The target was a bacterial acetyltransferase, possibly a single domain of the full protein. Its site lay near the start of the chain, where short strands and loops offered backbone for pairing, a few hydrophobic side chains and several arginines.

Target sequence: MNGRRVRLGKRNVVNFGTLIDGRTFPVTFGDDVSIGPEATILTLGHDPQSTSFETAGGPVVIGNRTWIGYRAIIMPGVSIGEGAVVAAGAVVTKDVDPFTIVAGVPAKPIGKRSDKLNYQLGFHPLFR

The starting design, a 93-residue minibinder: DDIRREDLTILFGPGPDDYLKIKFIIEAPSPDADYYDKVYISIADQDSDDFTDVATVDLTKVAPNETVTVQLTDTMSINLVQDEDGALDIENN

In silico complex, binder last:
């Protein structure tokens, strides 16, 4: 199937237990991405309005210098902008703007990061 | 302590109820290296957490943009390609 690809950029840190659904749509990680343990990246679901249980979903793109927290879930078709932070346990159902911090279920913006990042880990990672 | 190691599981297969779990340990020789140098691959059936090692790939013996094909089962394989910039593509055939 043509969408079955996972691309990893440079200098990533992907912690144990991270699961990536590569079955139908591609997943692309940029450079300098940090992913906490047990994160889940989904690309496939089903259309609940389909009488034939049709596959639905979309590709996931994780931008440069992002931080994905412990046990976060990224739903199909979501783009995570450069420098964004997904807090631990968040369920991301919509695209996240660059340098934005999101949290919760469903995830909502709760703050911003500096857009002048020199690739710094700005807070203490509790669950690496 | 200087080896950077990625630890991830990718689901590949023809459908949502018919897939293989593929565990990748992907190493770079230092925290700031711009490329990956070794990949360990193990597999488990979708209903199992019992992973079996299937391959070790030494990327230092592969030219940039060359495809390494890894046979996982009798019927399933993946391709690994590292480009000139050091990014790694993992594709189900």
């Amino acid at each position: 199937m043509n969408g079955r690809r996972v691309r990893l950029g440079k200098r990533n840190v992907v912690n144990f237990g991270t699961l990536i659904d590569g079955r139908t749509f591609p997943v692309t990680f940029g450079d300098d991405v940090s992913i906490g343990p047990e994160a889940t990246i989904l690309t496939l679901g089903h259309d609940p309005q389909s009488t034939s249980f049709e596959t639905a979903g979309g590709p996931v793109v994780i931008g440069n210098r992002t931080w994905i927290g412990y046990r976060a879930i990224i739903m199909p078709g979501v783009s995570i902008g450069e420098g964004a932070v997904v807090a631990a346990g968040a369920v991301v159902t919509k695209d996240v703007d660059p340098f934005t911090i999101v949290a919760g279920v469903p995830a909502k913006p709760i703050g911003k990061r500096s857009d002048k990042l020199n690739y710094q880990l700005g807070f203490h990672p509790l669950f690496r | 302590d200087d080896i950077r190691r990625e630890d991830l599981t990718i689901l590949f297969g023809p459908g949502p109820d018919d897939y293989l779990k593929i565990k990748f340990i992907i190493e770079a020789p230092s925290p700031d290296a711009d490329y990956y140098d070794k990949v360990y691959i193990s597999i488990a059936d979708q209903d199992s957490d019992d992973f079996t090692d299937v391959a070790t790939v030494d990327l230092t013996k592969v030219a940039p943009n060359e495809t390494v094909t890894v046979q996982l089962t009798d019927t399933m394989s993946i391709n690994l390609v590292q480009d000139e910039d050091g990014a790694l593509d993992i594709e189900n055939n």

All structures and binding outcomes described here were computed, and none was measured.

The starting design held the site with its first and seventh strands. The first made backbone hydrogen bonds along the target between Val14 and Arg23, and the seventh did so with target Arg4, Val6 and Leu8. Each variant was built on the best design so far, called the template.

The first variant combined P16V and L88D. Binder Pro16 had rested on target Leu44 with its backbone bonded to Arg23, while binder Leu88 had paired with the backbone of target Leu8. With these edits, the predicted association deteriorated sharply, and the template was kept. No reliable pose emerged. Aspartate, a poor strand former, may have disturbed the pairing, although neither edit was tested alone.

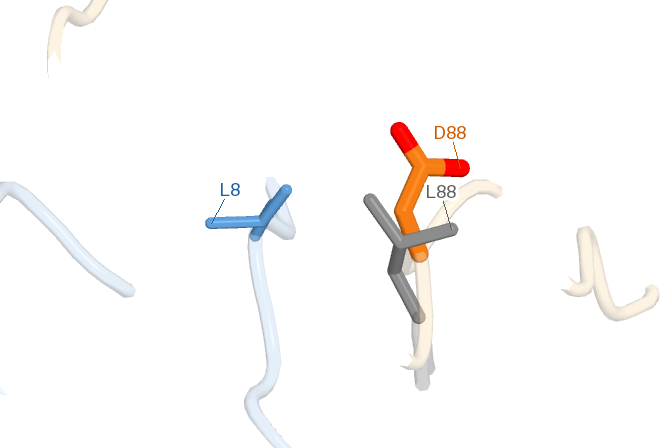
L88D is shown beside target Leu8, with the old side chain gray, the new one orange and target residues blue. Here and below, any dashes link polar atoms that lie close in one sampled model; some don't hold up in repeat predictions, and the text doesn't count them.

Next came L11F and E91K. Binder Leu11 had lain against target Leu19 and Arg23, and binder Glu91 had grazed target Arg4 and Arg5. This variant was predicted to bind about as tightly as the template, which stayed. Phenylalanine kept leucine's contacts and lysine remained peripheral, which probably explained the tolerance. Binder Asp89 lost its salt bridge to target Arg7, while packing was added elsewhere.

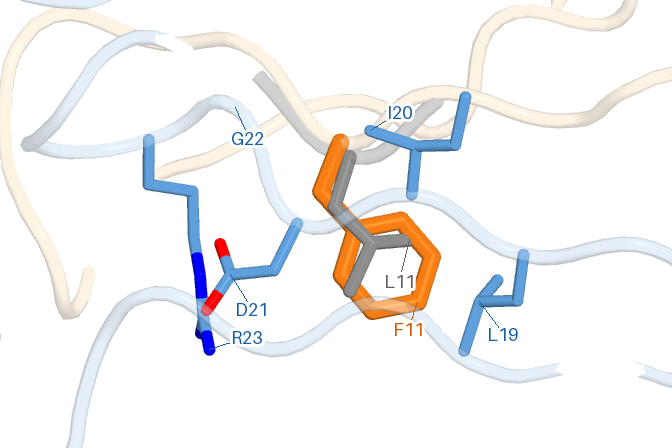
L11F is shown with the target stretch from Leu19 to Arg23.

The edits I3F, I10L and P16D were made together. Binder Ile3 had lacked a steady partner, Ile10 had touched target Val6, and binder Pro16 had met target Arg23 and Leu44. The computed outcome was an improvement, and this variant became the template. Binder Leu10 reached target Ile20 as well as Val6, and binder Asp16 hydrogen-bonded to target His46. The new phenylalanine found no steady contact, but nearby binder Arg5 engaged target Arg11 and Asn12. Better hydrophobic fit and the new polar bonds may have outweighed contacts lost by binder Phe12 and Gly13, though no edit could be credited alone.

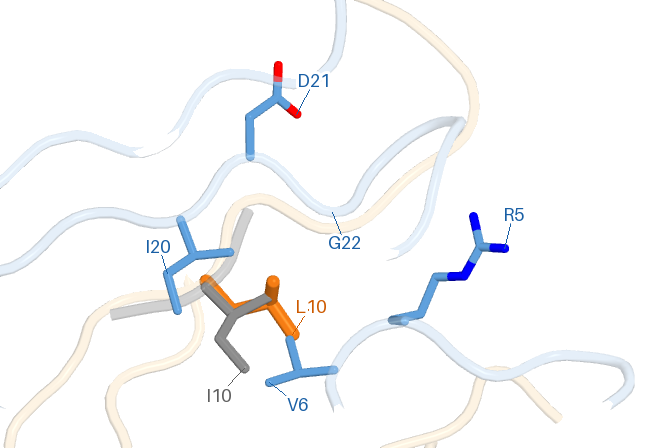
I10L is shown among target Arg5, Val6, Ile20, Asp21 and Gly22.

T9E, D16W and D85W followed. Binder Thr9 had paired with target Thr18 and Ile20 and touched Leu19, binder Asp16 had bonded to target Arg23 and His46, and binder Asp85 had skimmed target Lys10. With these in place, predicted binding fell, so they were dropped. Binder Trp16 covered target Leu44, Gly45 and His46 without the histidine hydrogen bond, and binder Arg5 released target Arg11 and Asn12. The other edits left their contacts unchanged, so bulk at position 16 was a plausible cause.

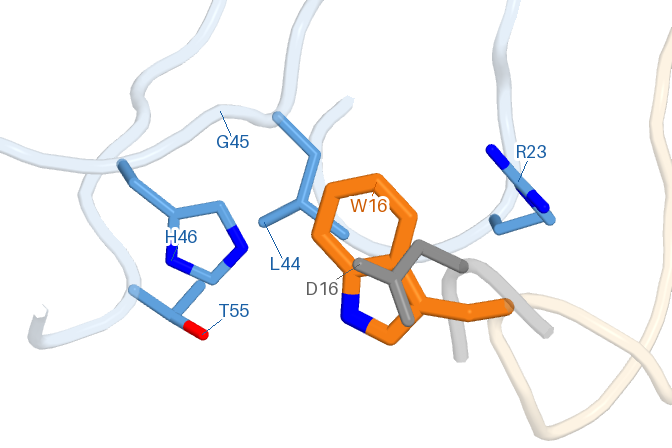
D16W is shown near target Arg23, Leu44, Gly45 and His46.

Another variant carried D7Q, L10P and L88F. Binder Asp7 had paired with target Val14 and touched Phe16, binder Leu10 had sat on target Val6 and Ile20, and binder Leu88 had paired with target Leu8. The modelled association deteriorated greatly, and the template stood. No dependable complex was obtained. Proline lacks an amide hydrogen and distorts strands, making it the likeliest cause.

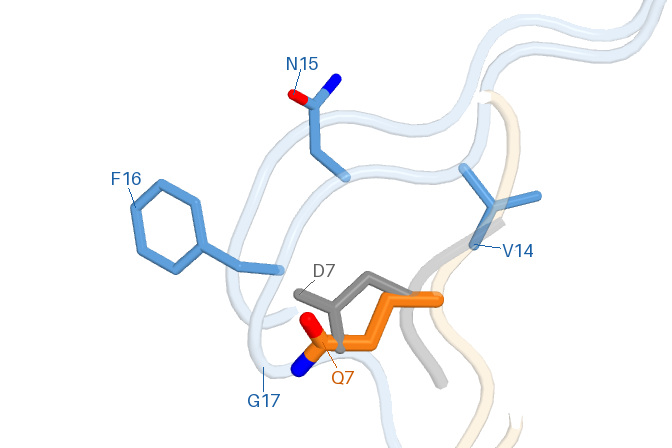
D7Q is shown with target Val14, Asn15, Phe16 and Gly17.

L8F, L11F and D34A were then combined. Binder Leu8 had contacted target Leu8, Val14 and Ile20, binder Leu11 had met target Leu19, Asp21 and Arg23, and binder Asp34 had formed a salt bridge with target Arg11. The variant was predicted to bind less tightly than the template and was set aside. Both rings retained the leucines' contacts, but the salt bridge vanished, as did binder Arg5's bonds to target Arg11 and Asn12. Since L11F had been tolerated earlier, the missing charge or crowding at position 8 seemed more likely responsible.

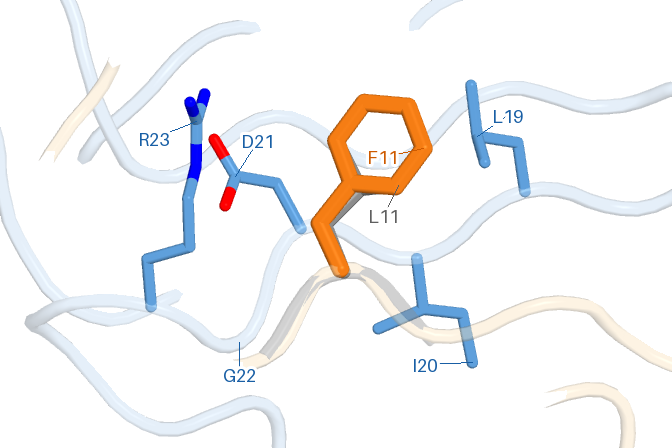
L11F is shown against target Leu19, Ile20, Asp21, Gly22 and Arg23.

The binder next received R5F, D16W and D83Y. Its Arg5 had bonded to the target backbone at Arg11, Asn12, Val14 and Leu121, its Asp16 to target Arg23 and His46, and its Asp83 had bridged to target Arg7. The outcome for predicted binding was a decline, leaving the template unchanged. Binder Phe5 and Tyr83 hardly reached the target, while Trp16 lay over target Leu44 to His46 and bonded to the histidine. Aromatic surface apparently did not repay the lost polar contacts.

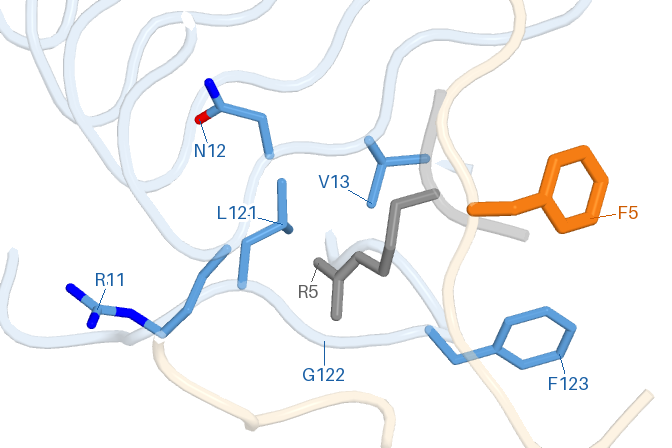
R5F is shown near target Arg11 to Val13 and Leu121 to Phe123.

T9I and G15Y altered binder Thr9, which had paired with target Thr18 and Ile20 beside Leu19, and binder Gly15, whose backbone had bonded to target Arg23. With both in place, computed binding stayed about level, and neither was kept. Isoleucine preserved threonine's contacts, as expected for a role played largely by backbone. The tyrosine reached target Leu44, perhaps offsetting the loop's lost bonds to target Arg23.

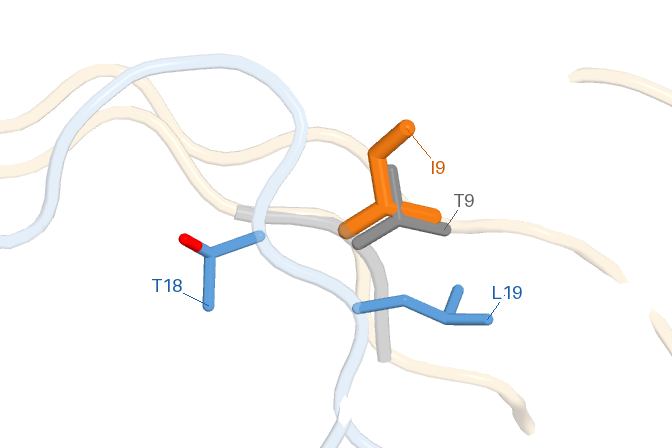
T9I is shown beside target Thr18 and Leu19.

R5K and L10Y replaced the binder arginine bonded to the target's Arg11 loop and the leucine seated on target Val6 and Ile20. With this pair, the modelled association deteriorated, and the template was retained. Binder Lys5 only brushed target Val14, whereas binder Tyr10 kept the packing and added a hydrogen bond to target Gly22. Lysine's failure to replace arginine's bonds may have mattered, as may the larger ring.

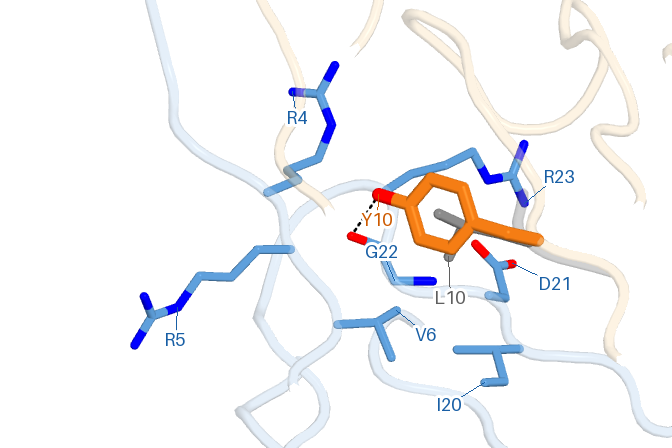
L10Y is shown between target Arg4 to Val6 and Ile20 to Arg23.

In the I26T and E91S variant, the edits fell on binder Ile26, which had grazed target Leu8, and binder Glu91, which had leaned on target Gly3 and Arg4. The complex was predicted to be weaker than the template's, and both were discarded. Neither smaller side chain made firm contact, and binder Arg5 lost hydrogen bonds to the target backbone. Threonine may also have weakened hydrophobic support within the binder.

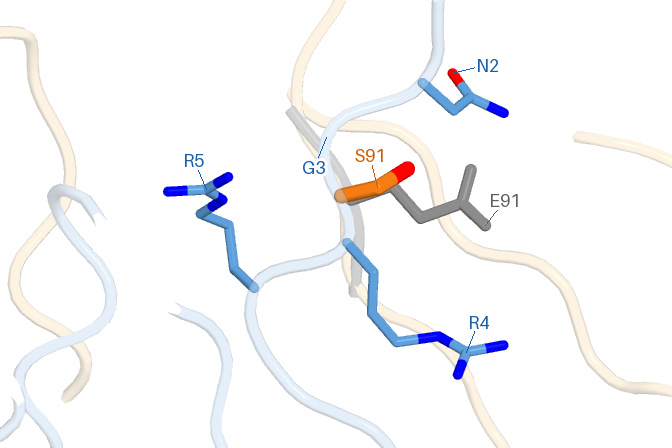
E91S is shown with target Asn2, Gly3, Arg4 and Arg5.

E6N and D16E were introduced next. Binder Glu6 had touched target Leu8, Asn12 and Val14, bonding to the Val14 backbone, and binder Asp16 had bonded to target Arg23 and His46. The predicted outcome was an improvement, and the variant became the template. Binder Asn6 added a bond to the backbone of target Asn12, while binder Ile26 and Tyr36 closed onto target Leu8. Binder Glu16 lost the histidine bond, and binder Arg5 let go of the target's Arg11 loop, so neither interaction was indispensable. A short, neutral amide plausibly suited this loop better than glutamate, although the edits were not separated.

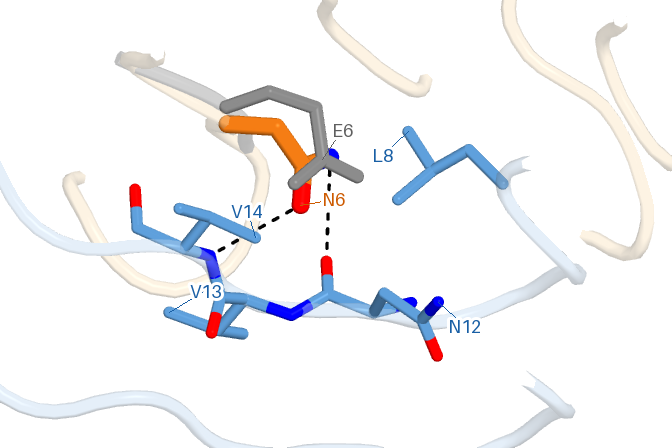
E6N is shown among target Leu8, Asn12, Val13 and Val14.

N6Y, Y36R and I90D came next. Binder Asn6 had bonded to target Asn12 and Val14, binder Tyr36 had lain along target Leu8 to Lys10, and binder Ile90 had paired with target Arg5 and Val6 while covering the valine. With these in place, predicted binding fell steeply, and the template stayed. The binder could not be placed with confidence. Crowding at position 6, positive charge near a basic loop and a carboxylate against valine were all possible causes.

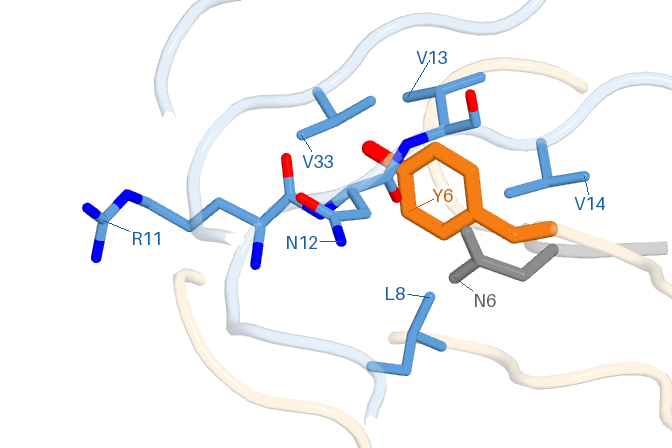
N6Y, laid onto the earlier design's pose, is shown near target Leu8, Arg11 to Val14 and Val33.

R5S and D85Y changed binder Arg5, by then only skimming target Asn12 to Val14, and binder Asp85, whose backbone had bonded to target Lys10. The modelled association seemed to hold, and the template was not replaced. Serine remained just as peripheral, and tyrosine merely brushed the lysine, suggesting that neither position contributed much in this template.

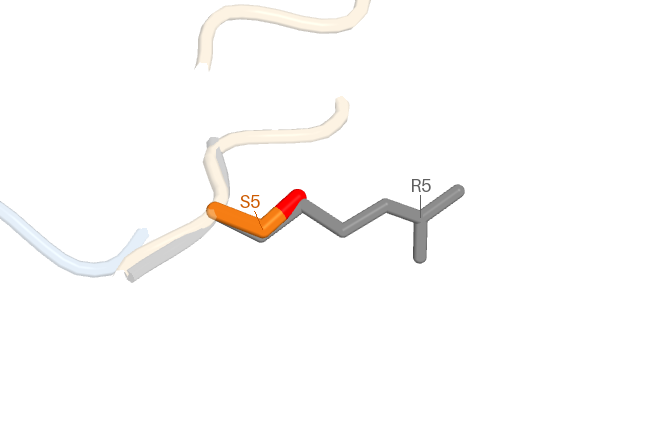
R5S is shown with no target residue close enough to be drawn.

N6Q and N92P acted on binder Asn6, bonded to target Asn12 and Val14, and binder Asn92, paired with target Gly3. This variant was predicted to bind less tightly than the template and was dropped. Glutamine gained a bond to target Val13, but binder Ile26 lost its packing against target Leu8, as did binder Tyr36 against target Gly9. Proline gave up the backbone pairing. The longer amide may have displaced its neighbours while the strand end loosened.

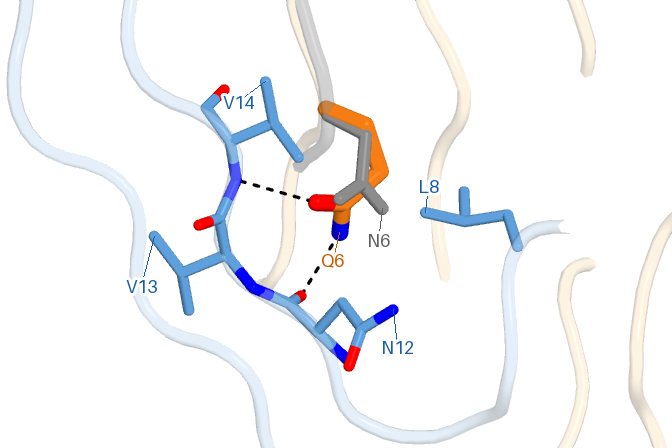
N6Q is shown with target Leu8, Asn12, Val13 and Val14.

D7W and L11Q were applied to binder Asp7, which had met target Val14 and Phe16, and binder Leu11, which had rested on target Leu19, Asp21 and Arg23. The computed outcome was essentially no change, and the template remained. Tryptophan added contact with target Asn15, and glutamine a hydrogen bond to target Arg23. Both kept their backbone pairing, which probably mattered more than these additions.

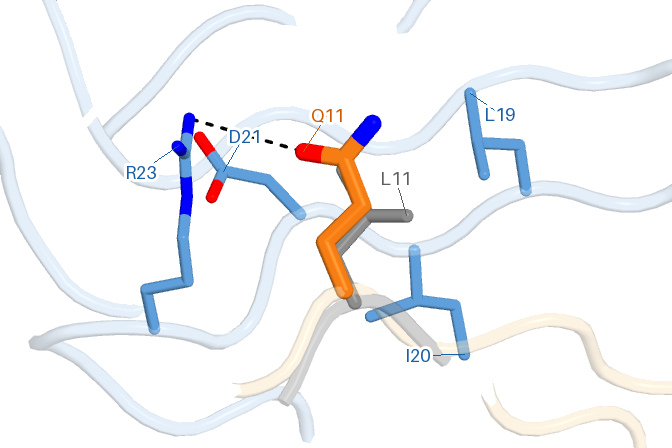
L11Q is shown beside target Leu19, Ile20, Asp21 and Arg23.

D85G and E91R removed acidic side chains from binder Asp85, whose backbone had bonded to target Lys10, and binder Glu91, which had touched target Gly3 and Arg4. With these in place, predicted binding stayed roughly level, and they were not carried forward. Both new residues made only glancing contact, implying that the original interactions were dispensable.

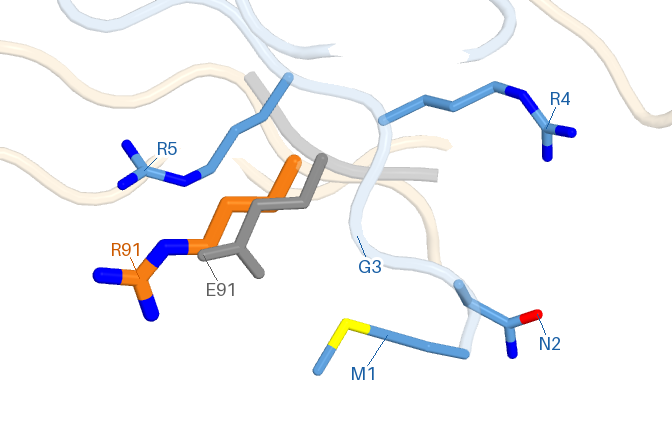
E91R is shown near the target stretch from Met1 to Arg5.

L11I and L88Y replaced binder Leu11, packed against target Leu19, Asp21 and Arg23, and binder Leu88, paired with target Leu8. With these edits, the predicted association deteriorated, and the template was kept. Both positions retained their contacts, which therefore did not explain the result. Elsewhere, binder Glu16 gained a bond to target His46, but binder Ile26, Asp34 and Tyr36 lost packing along target Leu8 to Lys10, hinting at a small shift.

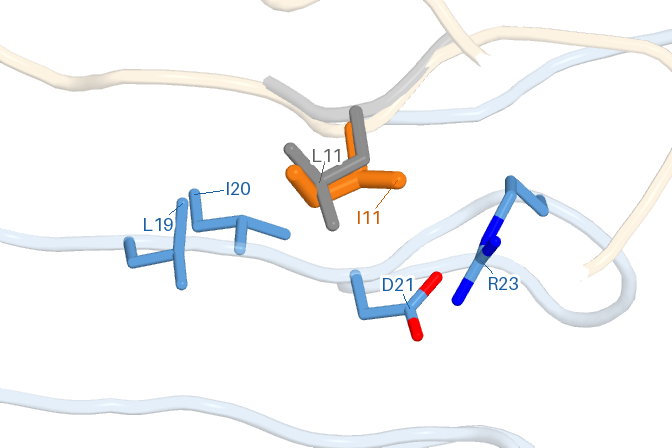
L11I is shown with target Leu19, Ile20, Asp21 and Arg23.

The best design overall was the template established by E6N and D16E. It differed from the start by I3F, E6N, I10L and P16E, was predicted to bind better, and had a confidently modelled interface.

Final sequence: DDFRRNDLTLLFGPGEDDYLKIKFIIEAPSPDADYYDKVYISIADQDSDDFTDVATVDLTKVAPNETVTVQLTDTMSINLVQDEDGALDIENN

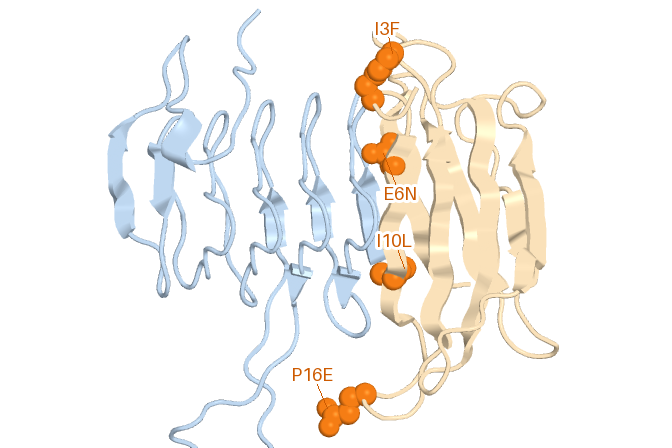
The final complex is shown with the target pale blue, the binder pale orange and side chains that differ from the start as orange spheres.

The predictions favored a binder that paired with the target's backbone through positions 7, 9 and 11 of its first strand and 88, 90 and 92 of its seventh. Aliphatic side chains at binder positions 8, 10, 26 and 90 suited the patch formed by target Val6, Leu8 and Ile20. The best model placed a short amide at position 6 and tyrosine at 36 against the target loop around Asn12, an acidic residue at 16, and aspartates at 34, 83 and 89 opposite target arginines. Binder positions 7, 9, 11, 85 and 91 accepted some quite different side chains without predicted gain.

The predictions disfavored variants with proline in either pairing strand, aspartate at 88 or 90, tryptophan at 16, a larger residue in place of binder Asn6, or no acid at 34 or 83. Because every variant carried several edits, each of these preferences remained an inference from combinations.